The target is an anti-sigma regulatory factor (Ser/Thr protein kinase) from an unclassified Fibrobacter, possibly a single domain of it.

Target sequence: MASEKKTFPVQKESLSDVQEFVSLWAKNNDIGMKISTKLSICADEVVSNVVFYSGATELEITCSKENGMVTMSLRDNGKAFNPLTEVKEPDTTASAEEREIGGLGIFMVKKMMNSVSYERVQESNVLTMTIAI

Starting nanobody, numbered sequentially along the chain: QVQLQESGGGLVQAGGSLRLSCAVSGSVFYPKSMDWYRQAPGKQRELVASLIIFVDTNYADSVKGRFTITRDNAKNTVYLQMNSLKPEDTAVYYCHAYIRIPGSGRPPEDYWGQGTQVTVSS

Modelled complex:
Amino acid sequence: MASEKKTFPVQKESLSDVQEFVSLWAKNNDIGMKISTKLSICADEVVSNVVFYSGATELEITCSKENGMVTMSLRDNGKAFNPLTEVKEPDTTASAEEREIGGLGIFMVKKMMNSVSYERVQESNVLTMTIAI
Amino acid sequence: QVQLQESGGGLVQAGGSLRLSCAVSGSVFYPKSMDWYRQAPGKQRELVASLIIFVDTNYADSVKGRFTITRDNAKNTVYLQMNSLKPEDTAVYYCHAYIRIPGSGRPPEDYWGQGTQVTVSS
């Protein structure tokens, strides 16, 4: 099935469960290793953000493939928070001692994906990422 | 258990080259960044090169144009290619990584290797 979704409780144990879901979906849809790895890294970053910092109780991840494009969306029921505008980008030109480590996750997502967008829908945050196959 | 293992150090004449390797072992999803530091006797540890996975690389001014940090996509390994070595490059070189361990329930943390000696003779 080219489109699948799964809901997870927001807890640290869910991080490995999300990775399993994304990995299996990618395998079943013939996603190559390079794209599959980027999907896994990006899922880990955005789900980690929800697990460790959001106050949400539930999250849902949706993976789909259509017209040479993979779309991965994360929905959580936490407080409104747009990481694309509310997280300071790291200074990648500073030395490692002076580099701020906060914000690396979303910065990496922006660099690895073709697009990233955010929407607050009713009581949910929805972060949508796309990558060309 | 996560371990960082450096290799490739040794004695080399000025003007020569060395390639250092740092392999990450253990249950690791991926390192977010991998870096090389060095410490000469009696001096503070200093950053040499930094790589943010899939994003960017940075270098200390003293090594720009001579050193190159790269990553092996098939392994959790980074390299430091060191060309045109000078006696002032003599130091213990340390691998550092910023890593999240799967299943730990904690945010990413810093990890350090044991170090490898590089000695550049004049």

All structures and binding changes here are computed, and none has been checked by measurement.

## Step 1: positions 102 and 106

P to N at position 102 and R to F at position 106. Predicted direction of binding: upward. Neither residue at 102 holds a steady contact. In CDR3, R106 grazes target F52, while F106 grazes both F52 and K12. Binder Y30 gains a hydrogen bond to target D44, and binder R100 now rests against it, so the benefit may be indirect. This design becomes the template.

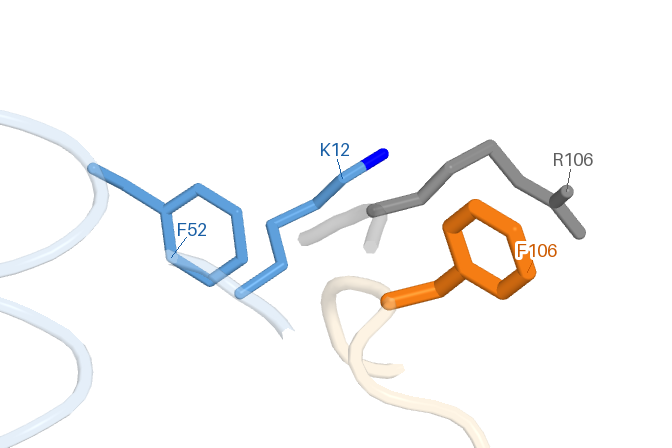
R to F at position 106 near target K12 and F52, with the old side chain gray, the new one orange and target residues blue. Here and below, any dashes link polar atoms that lie close in one sampled model; the text counts only contacts that most of the models share.

## Step 2: position 29

With F to L at position 29, binding probably deteriorates. In CDR1, F29 lies against target Q19 and D44. The leucine variant has no reliable pose, so its contacts cannot explain the drop. The template stays.

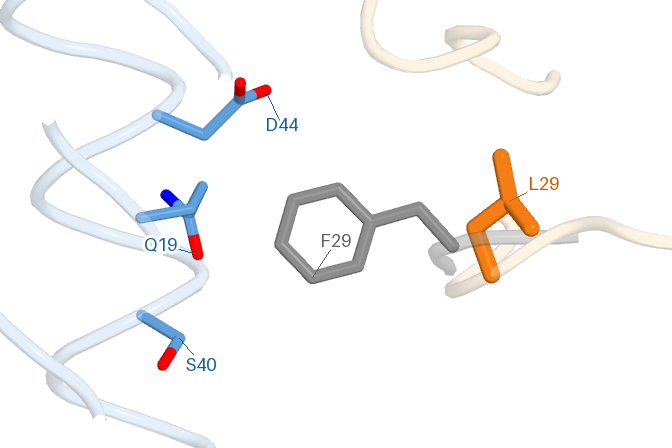
F to L at position 29, with target Q19, S40 and D44.

## Step 3: positions 33, 53 and 107

Carrying S to F at position 33, I to Y at position 53 and P to F at position 107, the modelled complex appears less stable than the template. F33 trades a hydrogen bond to target R99 for packing against R99 and L104. Where I53 only brushes target M108, Y53 meets I41, E45, M108 and M112 and hydrogen-bonds to E45. Position 107 still contacts target F52. Binder Y30 and K32 both lose packing against E45, suggesting that the added bulk displaces useful contacts. None is kept.

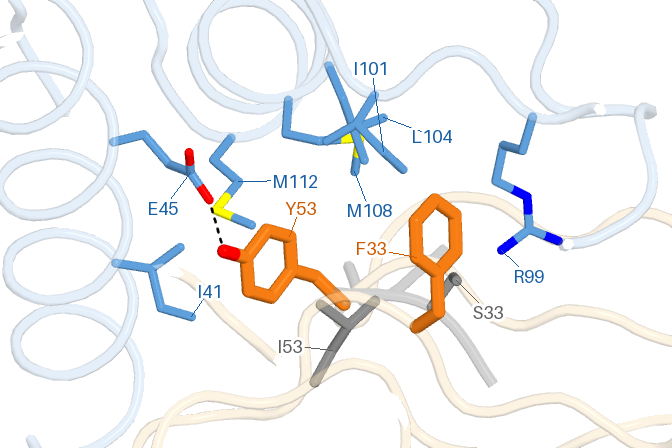
I to Y at position 53 and S to F at position 33, with target I41, E45, R99, L104, M108 and M112.

## Step 4: positions 50 and 98

After S to R at position 50 and Y to H at position 98, predicted affinity is about the same. Unlike the lightly contacting serine, R50 hydrogen-bonds to the backbone of target T92 and A94, but it brings positive charge close to target R99. Position 98 exchanges hydrophobic contact with target I101 and L104 for contact with R99. Gains and costs may cancel, and the template stands.

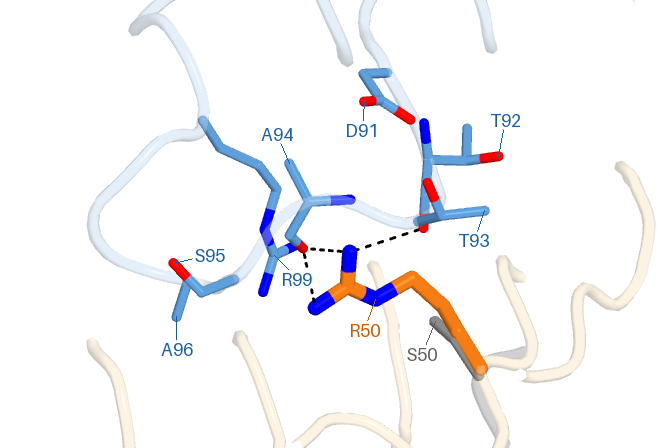
S to R at position 50, with target T92, A94 and R99.

## Step 5: positions 50 and 105

S to T at position 50 and G to L at position 105. Predicted direction of binding: downward. T50, like serine, only skims target T92 and R99. L105 leans on target K12, whereas glycine lightly meets K12, L15 and F52. These contacts do not explain the decline, though CDR3 may need glycine's flexibility. Both are dropped.

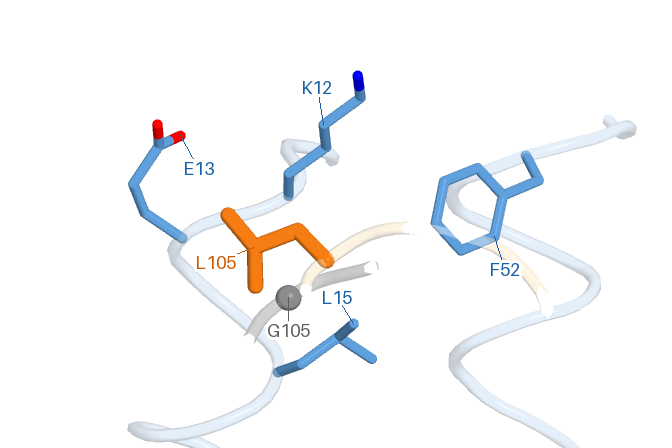
G to L at position 105, with target K12, L15 and F52.

## Step 6: positions 30, 98 and 106

With Y to F at position 30, Y to G at position 98 and F to T at position 106, binding probably deteriorates sharply. No dependable pose emerges. Phenylalanine lacks the hydroxyl of Y30, which hydrogen-bonds to target D44 and E45. Glycine removes the ring that covers target I101 and L104, while position 106 has only light contacts to lose. The first two look costly, but neither is isolated. The template stays.

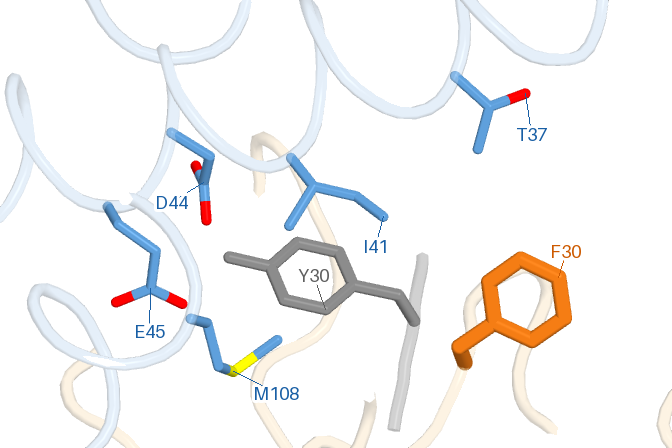
Y to F at position 30, with target I41, D44 and E45.

## Step 7: positions 29 and 50

Carrying F to Y at position 29 and S to L at position 50, the modelled complex appears far less stable than the template. Tyrosine adds a hydroxyl to the ring beside target Q19 and D44, and leucine puts hydrophobic bulk near polar target T92 and R99. The variant's placement is too uncertain to show which matters. Neither is kept.

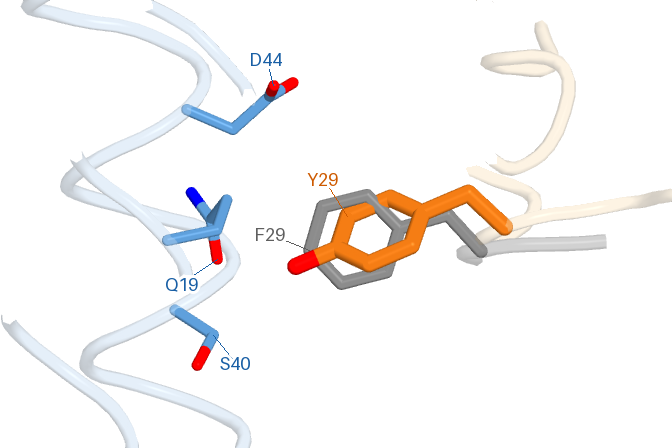
F to Y at position 29, with target Q19, S40 and D44.

## Step 8: position 32

After K to L at position 32, predicted affinity is much lower. K32 forms a salt bridge with target E45 while lying along target L104 and M108. Leucine could supply hydrophobic contact but cannot pair with the acid, and the variant finds no convincing pose. This lone substitution suggests that the charge is important. K32 stays.

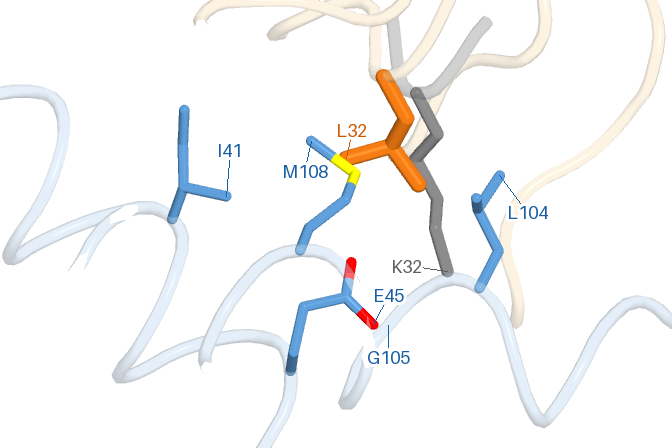
K to L at position 32, with target E45, L104 and M108.

## Step 9: position 53

I to P at position 53. Predicted direction of binding: upward. Both residues make only glancing contact with target M108. However, binder K32 gains a salt bridge to target E100 while losing packing against E45 and M108. Binder I52 gains contact with target R99, and binder Y98 leaves target L104. Proline restricts the backbone and may settle CDR2 in a more favorable shape. P53 enters the template.

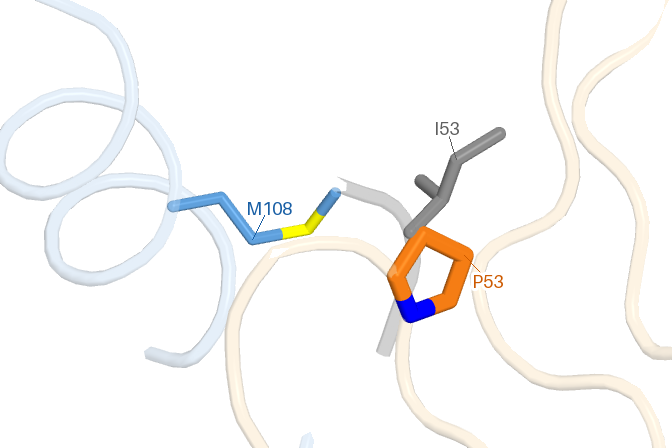
I to P at position 53, with target M108.

## Step 10: positions 30 and 55

With Y to R at position 30 and V to T at position 55, binding probably deteriorates greatly. Arginine might seem suited to target D44 and E45, but it gives up the ring that also covers target I41. Threonine makes a residue polar where V55 meets hydrophobic target F107 and M108. Without a trustworthy pose, both explanations remain inferences. The template is unchanged.

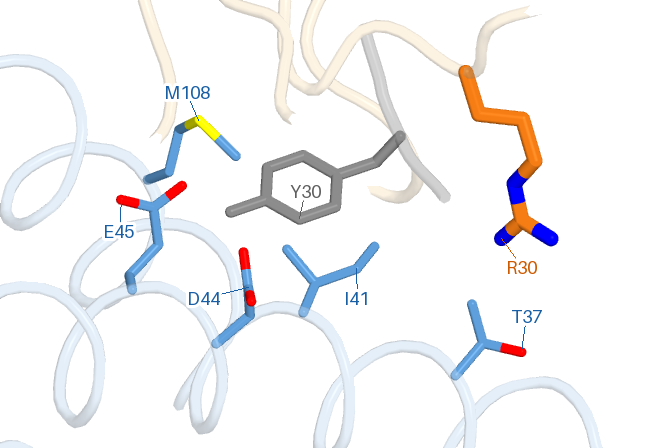
Y to R at position 30, with target I41, D44 and E45.

## Step 11: positions 29, 98 and 110

Carrying F to L at position 29, Y to F at position 98 and D to N at position 110, the modelled complex appears much less stable than the template. L29 keeps target D44 but loses Q19, S40 and I41. The ring at 98 moves from target A96 to I101, and N110 brushes A96 where D110 has no steady partner. Binder D35 gains a salt bridge to target R99, but binder K32 loses its bridge to E100, suggesting an unfavorable shift. The set is discarded.

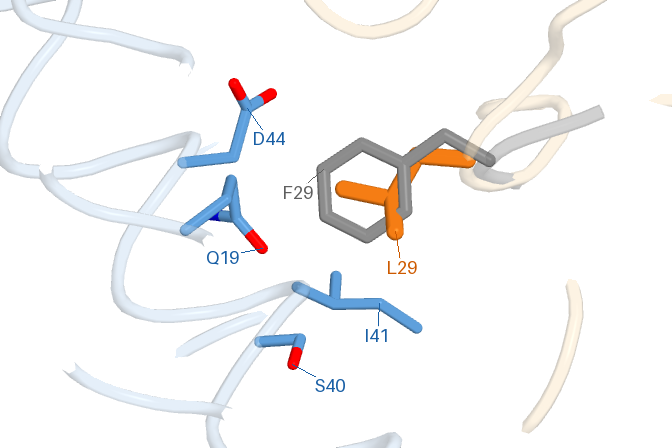
F to L at position 29, with target Q19, S40, I41 and D44.

## Step 12: positions 100, 106 and 110

After R to K at position 100, F to N at position 106 and D to N at position 110, predicted affinity is higher. K100 preserves the salt bridge to target D44 with less packing. N106 replaces a faint contact with target K12 by a hydrogen bond, plausibly a better match for lysine. Position 110 still has no steady partner, and binder K32 regains target M108. All three join the template, with the credit undivided.

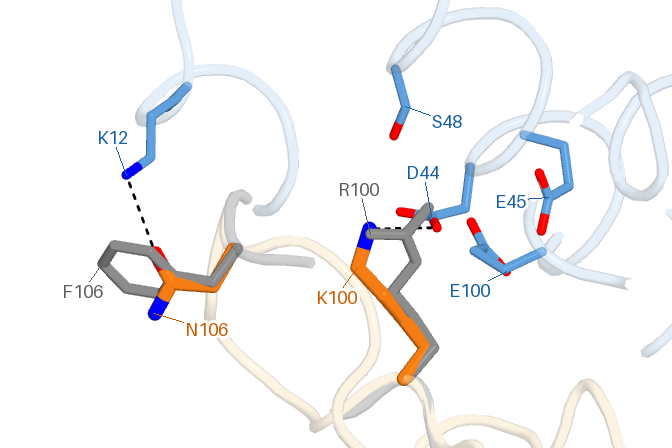
R to K at position 100 and F to N at position 106, with target K12, D44 and S48.

## Step 13: positions 29 and 98

F to L at position 29 and Y to F at position 98. Predicted direction of binding: upward. L29 retains target Q19 and D44 but loses S40. Y98 contacts target E100, while F98 also reaches A96 and E97. Binder D56 gains a hydrogen bond to target T92, and binder P108 meets target E100. This design differs from that of step 11 only by K100 and N106, so the pair's effect seems to depend on the surrounding CDR3. Both carry forward.

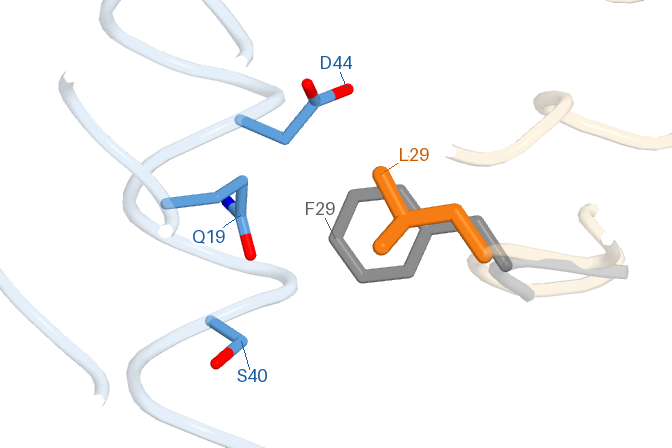
F to L at position 29, with target Q19, S40 and D44.

## Step 14: positions 30 and 110

With Y to M at position 30 and N to M at position 110, binding probably deteriorates steeply. M30 keeps target I41 but loses the hydrogen bonds to D44 and E45. In the template N110 now hydrogen-bonds to target E97, which M110 only grazes. Binder L29 also leaves target Q19 and D44. New CDR3 contacts with D44 apparently cannot compensate, and the template stays.

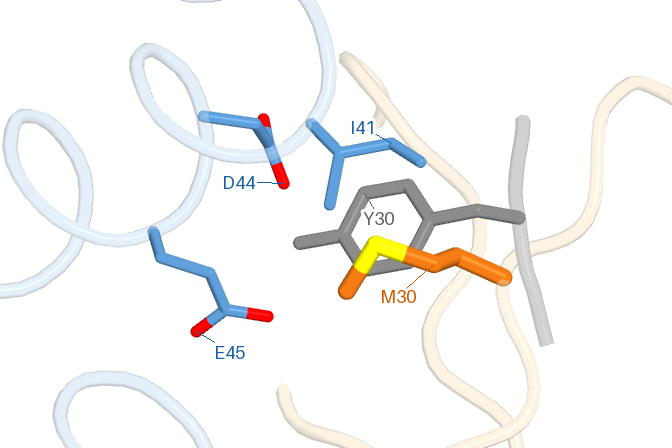
Y to M at position 30, with target I41, D44 and E45.

## Step 15: positions 29, 105 and 110

Carrying L to H at position 29, G to F at position 105 and N to R at position 110, the modelled complex appears far less stable than the template. H29 keeps target D44 but loses Q19. F105 presses on target K12 and L15, which glycine only skims. R110 trades the hydrogen bond to target E97 for one to the A96 backbone. As in step 11, binder D35 pairs with target R99 while K32 loses E100, hinting at a similar shift. None is kept.

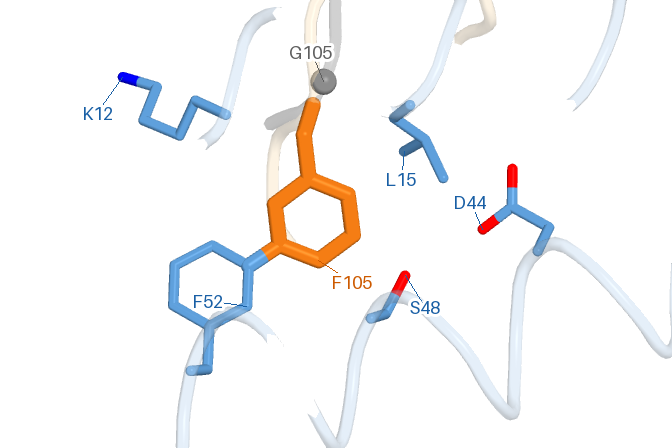
G to F at position 105, with target K12, L15 and F52.

## Best design and what the predictions favor

The step 13 design is the best, predicted to bind far better than the start, with a confidently modelled interface. Its substitutions are L29, P53, F98, K100, N102, N106 and N110.

Final sequence: QVQLQESGGGLVQAGGSLRLSCAVSGSVLYPKSMDWYRQAPGKQRELVASLIPFVDTNYADSVKGRFTITRDNAKNTVYLQMNSLKPEDTAVYYCHAFIKINGSGNPPENYWGQGTQVTVSS

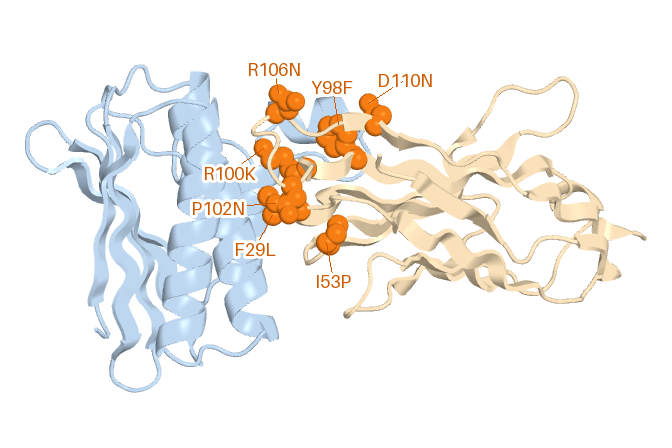
The final complex, with the target pale blue, the binder pale orange and side chains that differ from the start as orange spheres.

The predictions favor charged and hydrogen-bonding partners for the target's acids: binder K32 for E45 and E100, K100 for D44, and Y30 for D44 and E45, with its ring against I41. Binder I52, F54 and V55 supply hydrophobic side chains for target L104, F107, M108 and M112, and proline suits position 53.

Around this core, they favor small polar residues: binder S33 and S50 for target R99, D56 and N58 for T92, N106 for K12, and N110 for E97. Binder L29 and F98 are favored together only with K100 and N106 present.

The clearest thing to avoid is replacing K32 with leucine. Replacing Y30, making position 55 polar, and adding bulk at 33, 53 or 105 also accompany weaker predicted binding, though always alongside other substitutions.